# Substitutions in a minibinder against a Branchiostoma sialyltransferase-like protein

The target is a CMP-N-acetylneuraminate-poly-alpha-2,8-sialyltransferase-like protein from the lancelet Branchiostoma, and the sequence shown may represent one domain of it.

Target sequence: MRERILKFYNPETNLSLTQSSLRIGQRLEYEFGGKSFNVTEDFLKLIPKESPLKDRHFNTCAVVGNSGILLNSSCGQEIDSMDFVIRCNLPQIEGYEKDVGSKANLTTMNPSIVKRNFGQWHNKTTDDYDRLLRRLKQIGDQILYVPAFTTPREEKNVRVITQILLEHKLPIRATFPPARIKMNSLIKSIWTKAGFKMLALRPSTGAHMYTLAATICDQVHMYGFYPFSEDKRGRALSYHYYDTKKMIGKKTHNMPEEFRAFQQLHVRGALVLHIEPCH

The starting binder is a helical miniprotein of 66 residues: MSEELKALLKVLKKQTALYKELVAEWKDLKRRGAPLAEQDDVEDWANDTDTNIMQVQPDIKQELAK

Predicted starting complex, target first:
């Protein structure tokens, strides 16, 4: 699987914009929607001189999704024993360490999280701005992976993230996949060429993060990827381990087909899929 | 018509119908003054659905060109 991915995906150039690749006033075309993002001086200040993953390689990696399958799993110690831990979309860690661990080296953040979870951030009568700032402070010096260039809808959210990172001088290593890569289309193509029919829907964060992990890790462990409302024993599962949302059939991704692909990759030895308690 | 094109058109039809339902639900929640978290969840789902509508159209165009 790694060799197949590396034919089309370079983690040094496909993970992160670099300062040498950008100019102030440059326009970056969004993957969908036909508009462009303007590179401002403030945005350029956040861009690293080189990829935070340049020349990095790890023996063991964990990619941790958010399924309720992790509740009461006691997987925390096993996850924290990995050399590199990827977490998806700013999950709550505090209070769940026994089940999900506390270690994180890369955390993803879809820009829509700003609007969805902190949408009143302009309104001084709410605590949304302070909650967003607190959550970003908890990232510390991790890599924060921000897929900024999917649609023009993301622009306001990306600008808010940029403002907070600069204003508060946070040590976060902000990482923006290059717009020219068209990451959703690239991941679909890679998985299709590997014999996995990705339906017409976008690849999930889990599919994106496995694809990355496979290029920089000898062994990839997948936790928290279980897209069904009940476990094998009939126990009802929440959508996230950290909230009470029911497993609603959101169809933004084909999660059952992605799960089947993960199962096949597990059988082939390309990853280790964890759906059982660790003890 | 190819099976790939049939599958893409089916996705477009289903996502378009879902988007219309979600926008109507969002407008109803907003009019009733429902909790902001509930409004934002439905808006987020509508936005994700709209993105799927955008992303499937280039794939349809490519299949039609075959």
């Amino acid at each position: 699987m790694r060799e197949r991915i590396l034919k089309f995906y370079n983690p040094e150039t496909n993970l992160s914009l670099t300062q040498s690749s950008l100019r102030i006033g440059q326009r970056l075309e969004y993957e969908f929607g036909g508009k462009s993002f303007n590179v401002t001086e403030d945005f350029l200040k956040l861009i690293p001189k080189e990829s935070p993953l340049k020349d990095r390689h790890f023996n063991t990696c964990a990619v941790v999704g958010n399924s309720g399958i992790l509740l009461n799993s006691s997987c925390g110690q096993e996850i924290d024993s990995m050399d590199f831990v990827i977490r998806c979309n700013l999950p709550q860690i505090e209070g769940y360490e026994k089940d999900v661990g506390s270690k994180a080296n890369l955390t993803t953040m879809n820009p829509s999280i700003v609007k969805r979870n902190f949408g009143q951030w302009h309104n001084k009568t709410t605590d949304d701005y302070d909650r967003l700032l607190r959550r970003l402070k908890q990232i510390g010096d991790q890599i924060l992976y921000v897929p900024a260039f999917t649609t023009p809808r993301e622009e306001k959210n990306v600008r808010v993230i940029t403002q907070i990172l600069l204003e508060h001088k946070l040590p976060i290593r902000a990482t923006f996949p290059p717009a020219r890569i068209k990451m959703n289309s690239l991941i679909k193509s890679i998985w299709t060429k590997a014999g996995f029919k990705m339906l017409a829907l976008r690849p999930s964060t889990g599919a994106h993060m496995y694809t990355l992990a496979a290029t920089i890790c000898d062994q990839v462990h997948m936790y928290g990827f279980y897209p069904f409302s009940e476990d094998k024993r009939g126990r009802a599962l929440s959508y996230h381990y950290y909230d009470t949302k029911k497993m609603i059939g959101k169809k933004t991704h084909n999660m059952p087909e992605e799960f089947r692909a993960f199962q096949q990759l597990h059988v082939r030895g390309a990853l280790v899929l964890h759906i059982e308690p660790c003890h | 018509m190819s099976e790939e094109l049939k599958a893409l058109l089916k996705v477009l039809k289903k996502q378009t119908a879902l988007y219309k339902e979600l926008v109507a639900e969002w407008k109803d929640l907003k009019r009733r003054g429902a909790p902001l978290a509930e409004q934002d969840d439905v808006e987020d789902w509508a936005n994700d659905t709209d993105t799927n509508i955008m992303q499937v159209q280039p794939d349809i165009k490519q299949e039609l060109a075959k």

The site spans helices and loops of the target and is rich in basic residues, including Lys115, Arg116, Arg153, Lys188, Arg202 and Lys250. Target Phe32 and the loop from Leu199 to Leu201 supply nonpolar surface. The binder meets this site mainly through its second helix.

All structures and binding outcomes described here are computed, and none has been measured. Each trial is compared with the parent, meaning the best design up to that point.

## 1. M54W

M54W, in the binder's second helix, is predicted to be harmful. Met54 rests against target Phe32, whereas Trp54 finds no lasting partner. Binder Val56 gains a contact with target Ala200, apparently without making up the difference. The flexible methionine probably fits beside Phe32 more readily than a bulky, rigid indole does. The parent is retained.

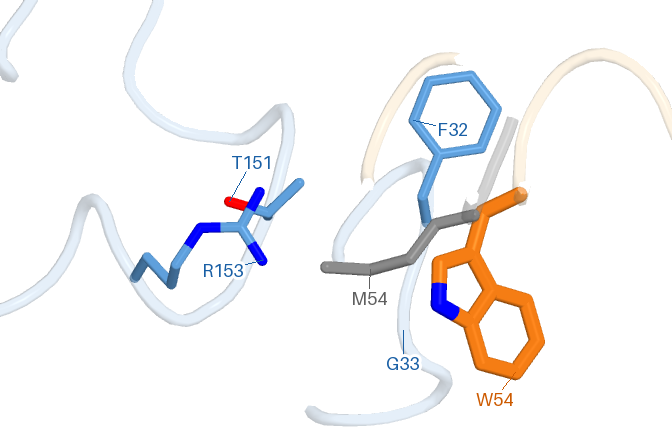
Binder substitution M54W beside target Phe32, Thr151 and Arg153, with the old side chain in gray, the new one in orange and target residues in blue. Throughout, dashed lines are the polar contacts of just the one model drawn; the text counts only contacts that most of the models share.

## 2. D44Y

With D44Y in the second helix, predicted binding is stronger. Binder Asp44 lies against target Arg116 and forms salt bridges with it and with Lys250. Tyr44 gives up those bridges and lies across target Ser112 and Arg116. Elsewhere, binder Asp41 pairs with Arg116, binder Trp45 meets the same arginine, and binder Gln15 gains a hydrogen bond to the backbone of target Lys251.

An aromatic ring may suit the long arginine side chain, particularly when a neighbouring acid takes over the charge pairing. D44Y is carried forward.

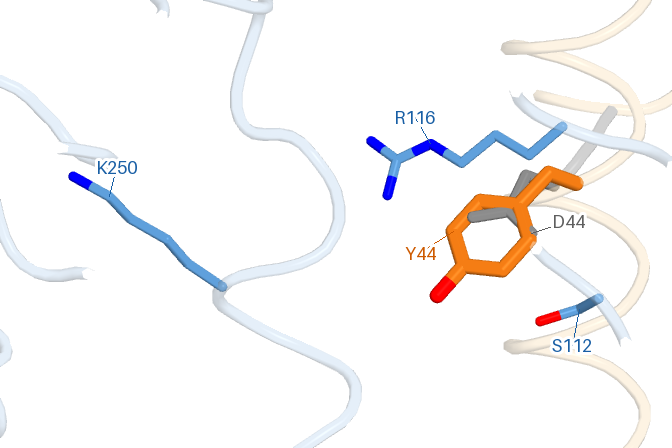
Binder substitution D44Y with target Ser112, Arg116 and Lys250.

## 3. A7L/Q55R

The A7L/Q55R variant is inferior to the parent by the score. In the first helix, Leu7 reaches target Ala200, where Ala7 has no persistent contact. In the second, Arg55 keeps the contacts of Gln55 with target Phe32 and Arg202 but brings a positive charge close to target Lys188. Repulsion is a plausible cause, although the two substitutions are not tested separately. Neither is kept.

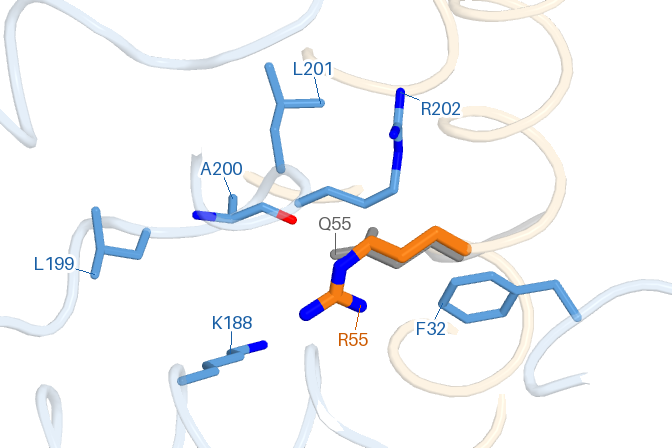
Binder substitution Q55R among target Phe32, Lys188, Ala200 and Arg202.

## 4. K14E/D40N

K14E/D40N makes the modelled interaction stronger. Position 14, in the first helix, has no stable target contact as either lysine or glutamate. In the second helix, Asn40 exchanges the salt bridge between Asp40 and target Lys115 for a hydrogen bond to that lysine's backbone and contact with target Arg116. Binder Leu8 now meets target Ala200, and binder Gln55 hydrogen-bonds to the Ala200 backbone.

The gain could reflect these contacts, a more favourable charge at position 14 near a basic site, or both. Both substitutions join the parent.

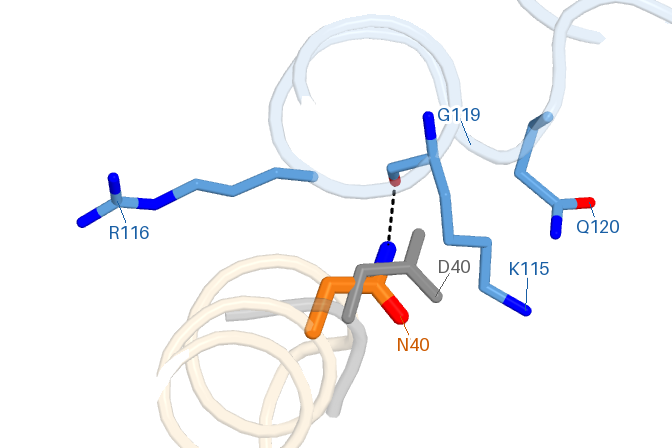
Binder substitution D40N with target Lys115, Arg116, Gly119 and Gln120.

## 5. Q15W/D48Q

Predicted binding is weaker for Q15W/D48Q. In the first helix, Trp15 preserves the hydrogen bond to the backbone of target Lys251 but loses contact with target Leu201, as do binder Val11 and Asn52. In the second helix, Gln48 still touches target Thr252 but no longer hydrogen-bonds to it, and a neutral hydrogen bond replaces the salt bridge to target Arg202. Either the looser fit around Leu201 or the lost charge pair could be responsible. The parent stands.

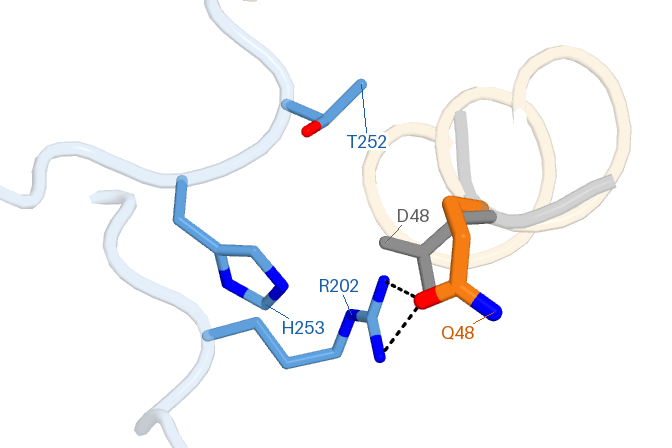
Binder substitution D48Q near target Arg202, Thr252 and His253.

## 6. A7S/D41N

A7S/D41N is predicted to be harmless, though it brings no gain. Binder position 7 only grazes target Ala200 with either side chain. Binder Asp41 forms salt bridges with target Arg116 and Lys245, while Asn41 keeps just a hydrogen bond to Arg116. Binder Asn40 also settles against target Lys115. The charge at position 41 therefore seems dispensable in this setting. The pair is not adopted.

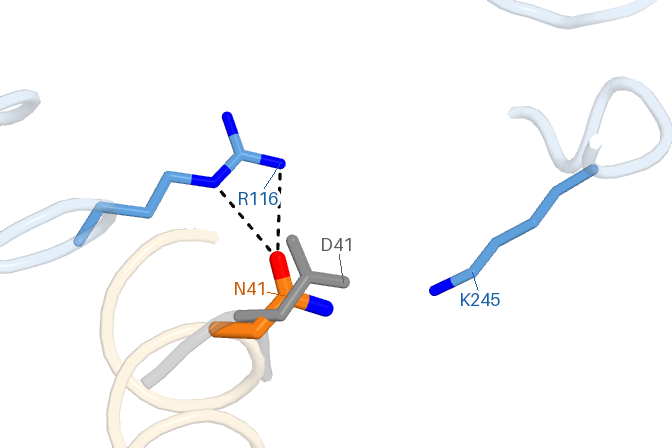
Binder substitution D41N with target Arg116 and Lys245.

## 7. Q15D

The modelled interaction gets weaker with Q15D. Binder Gln15 lies against target Leu201 and hydrogen-bonds to the backbone of target Lys251, and Asp15 maintains neither contact. The loss extends to the second helix, where Trp45 parts from target Thr252 and Asp48 loses its backbone hydrogen bond to target Arg202. Aspartate is shorter and lacks a side-chain hydrogen-bond donor, which probably makes it a poor match for these loops. Gln15 stays.

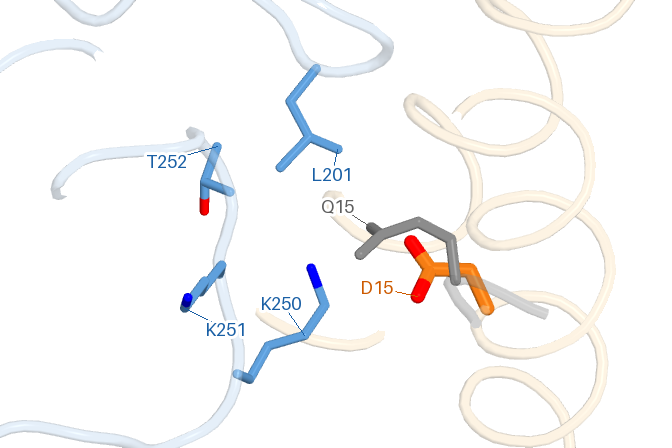
Binder substitution Q15D beside target Leu201, Lys250, Lys251 and Thr252.

## 8. D41F/W45M

By the score, D41F/W45M is inferior to the parent. Binder Phe41 trades the salt bridges with target Arg116 and Lys245 for packing against Arg116 and Ile248, and binder Tyr44 gains a hydrogen bond to Arg116. One turn along the helix, Trp45 nestles among target Tyr239, Ile248, Lys250 and Thr252, whereas Met45 only brushes the last two. Loss of the broad indole surface is a likely cause, but Phe41 may contribute. Both substitutions are dropped.

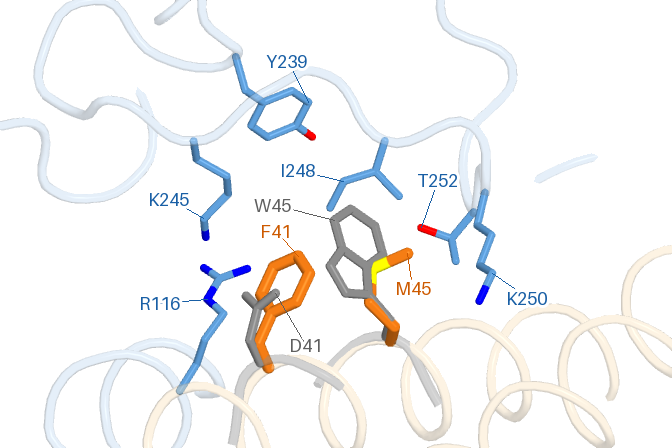
Binder substitutions D41F/W45M with target Arg116, Tyr239, Lys245, Ile248, Lys250 and Thr252.

## 9. L18E/L36A

L18E/L36A leaves predicted binding about the same. In the first helix, Leu18 leans on target Lys250, while Glu18 makes only marginal contact despite its complementary charge. In the second, Ala36 touches target Gln120 just as Leu36 does. Neither leucine appears essential, and the parent is unchanged.

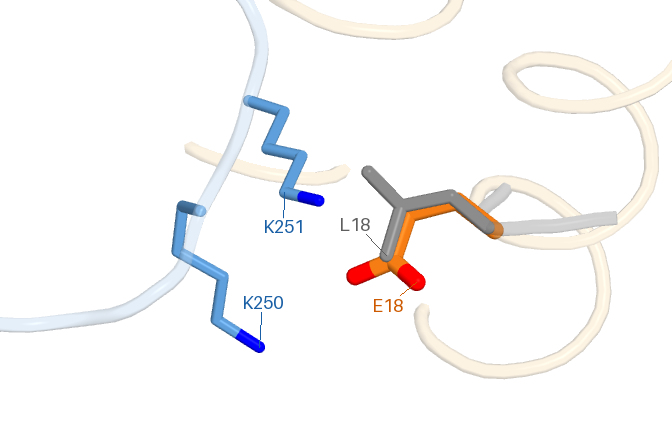
Binder substitution L18E next to target Lys250 and Lys251.

## 10. A7E/D50E

The A7E/D50E variant is roughly level with the parent by the score. Binder Glu7 reaches target Leu199, in place of the faint contact between Ala7 and target Ala200. In the second helix, Glu50 preserves the salt bridge that Asp50 makes with target Arg153, suggesting that this flexible arginine accepts an acid of either length. Neither substitution is carried forward.

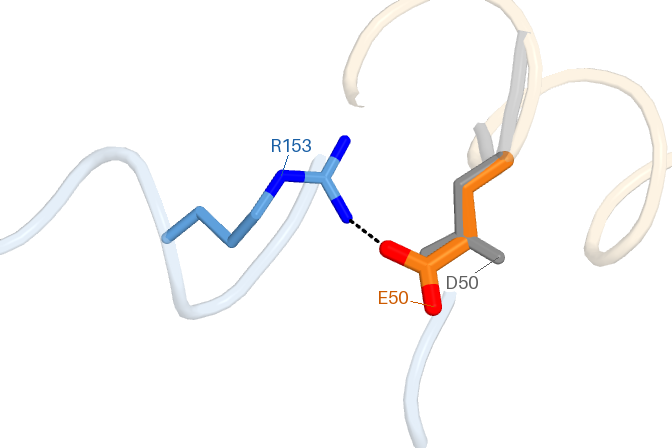
Binder substitution D50E with target Arg153.

## 11. W45R/Q55N

W45R/Q55N is predicted to be very harmful. In the parent, Trp45 sits against target Tyr239, Ile248, Lys250 and Thr252. Binder Gln55 contacts target Phe32 and Arg202 and hydrogen-bonds to the backbones of Ala200 and Arg202.

The variant cannot be placed reliably on the target, so its contacts offer no explanation. On chemical grounds, Arg45 would put a positive charge near target Lys250, and Asn55 may be too short to reach the glutamine's partners. The parent is retained.

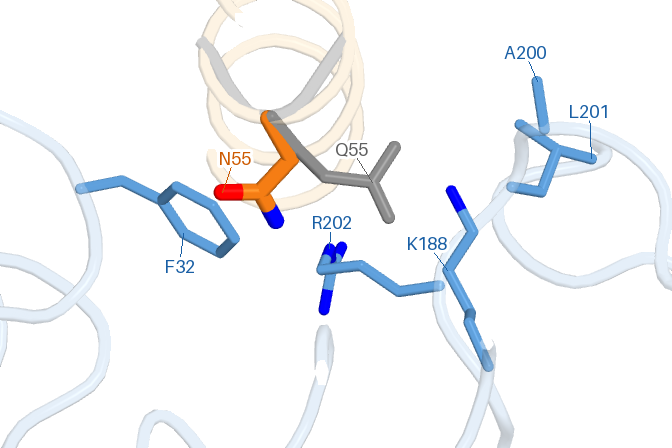
Binder substitution Q55N, with the variant overlaid on the parent's pose, near target Phe32, Lys188, Ala200 and Arg202.

## 12. L36K/D59S

With L36K/D59S, the modelled interaction is essentially unchanged. Binder Lys36 maintains the leucine's contact with target Gln120. Toward the far end of the second helix, Ser59 gives up the salt bridge between Asp59 and target Lys188 and finds no steady replacement. Binder Leu8 also loses target Ala200. The bridge seems to add little, perhaps because water competes for both charges. The pair is not kept.

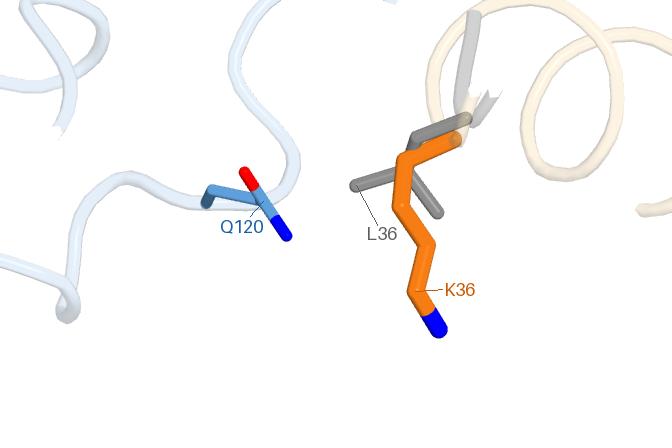
Binder substitution L36K beside target Gln120.

## 13. L36K/W45Q

For L36K/W45Q, predicted binding is weaker. Binder Gln45 loses the tryptophan's contacts with target Tyr239 and Ile248 and only skims Lys250 and Thr252. Binder Lys36 scarcely reaches target Gln120. Elsewhere in the binder, Asn40 gains contact with target Lys115 and Leu8 parts from target Ala200.

Because L36K is tolerated in trial 12, W45Q is the likelier cause. This fits the other replacements of Trp45, although each is accompanied by a second substitution. The parent stands.

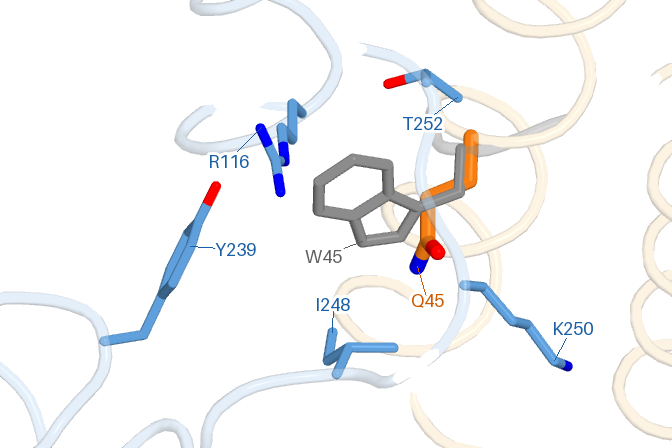
Binder substitution W45Q among target Tyr239, Ile248, Lys250 and Thr252.

## 14. T51E/D59W

T51E/D59W, both in the second helix, is superior to the parent by the score. Binder Thr51 contacts target Thr151 and Arg202 and hydrogen-bonds to Arg153. Glu51 stays against Arg202 and adds a salt bridge to it, though it also approaches the like charge of target Glu154. Binder Trp59 replaces the salt bridge to target Lys188 with packing along the target helix at Asn184, Ser185 and Lys188, plus a hydrogen bond to Ser185.

Binder Asn40 and Asn52 gain packing against target Lys115 and Arg202, respectively. Binder Asn47 now hydrogen-bonds to target Arg153 through its side chain instead of its backbone, and binder Gln55 loses its bond to the backbone of target Ala200. The new charge pair, the wider aromatic contact or both may explain the gain. Both substitutions are carried forward.

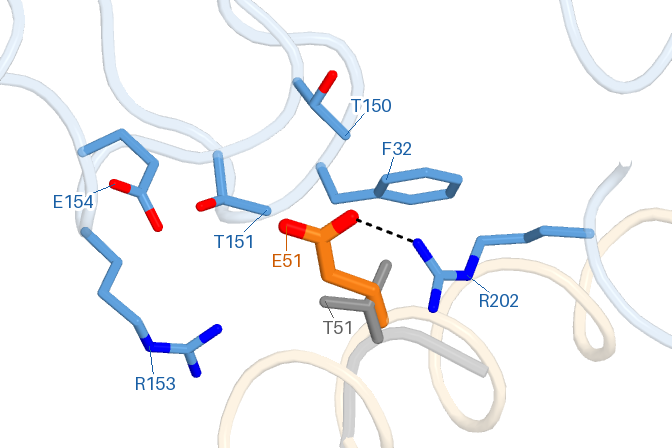
Binder substitution T51E with target Thr151, Arg153, Glu154 and Arg202.

## 15. L36H

L36H is predicted to be harmless, with no clear benefit. Binder His36 rests against target Gln120, as leucine does. Together with the alanine and lysine variants, this suggests that the position has little side-chain preference. Leu36 is retained.

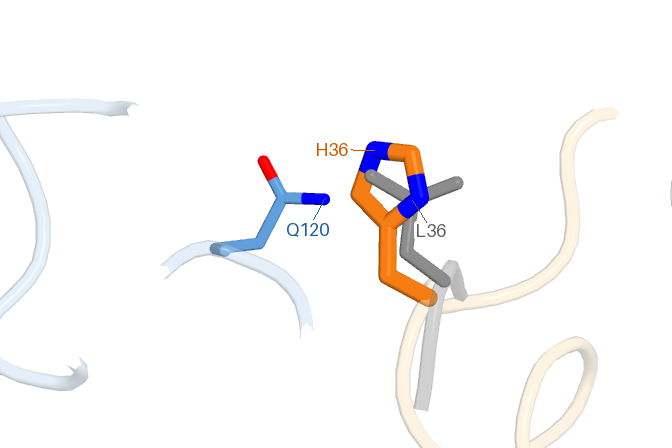
Binder substitution L36H next to target Gln120.

## The resulting design and the target's preferences

The best design overall is that of trial 14, which carries K14E/D40N/D44Y/T51E/D59W. It is far superior to the starting binder by the score, and its interface is predicted with confidence.

Final sequence: MSEELKALLKVLKEQTALYKELVAEWKDLKRRGAPLAEQNDVEYWANDTDENIMQVQPWIKQELAK

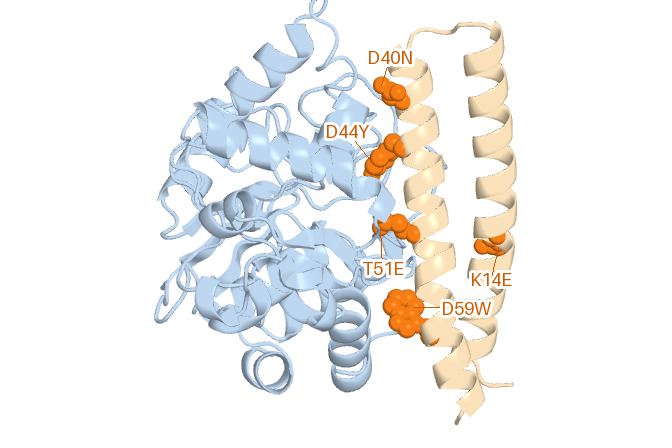
The whole final complex, with the target in pale blue, the binder in pale orange and side chains that differ from the start as orange spheres.

The predictions favour a helix that combines well-placed acids with broad aromatic side chains. Binder Asp48 and Glu51 pair with target Arg202, while acids at binder positions 43 and 50 meet target Lys115 and Arg153. Binder Tyr44 covers target Ser112 and Arg116, Trp45 lies against the target loop bearing Lys250 and Thr252, and Trp59 meets the target helix around Ser185. Between these, the models favour a flexible nonpolar Met54 against target Phe32, and neutral, hydrogen-bonding amides at binder positions 15, 40 and 55. Single substitutions support the choices at positions 15, 44 and 54, whereas the others rest on paired substitutions or contacts alone.

Binder positions 7, 18 and 36 appear tolerant, and not every salt bridge to this basic site seems necessary. The predictions disfavour a short acid at position 15 and tryptophan at 54. With less certainty about the individual cause, they also disfavour variants that remove Trp45, neutralise Asp48, or replace Gln55 with a shorter or positively charged side chain.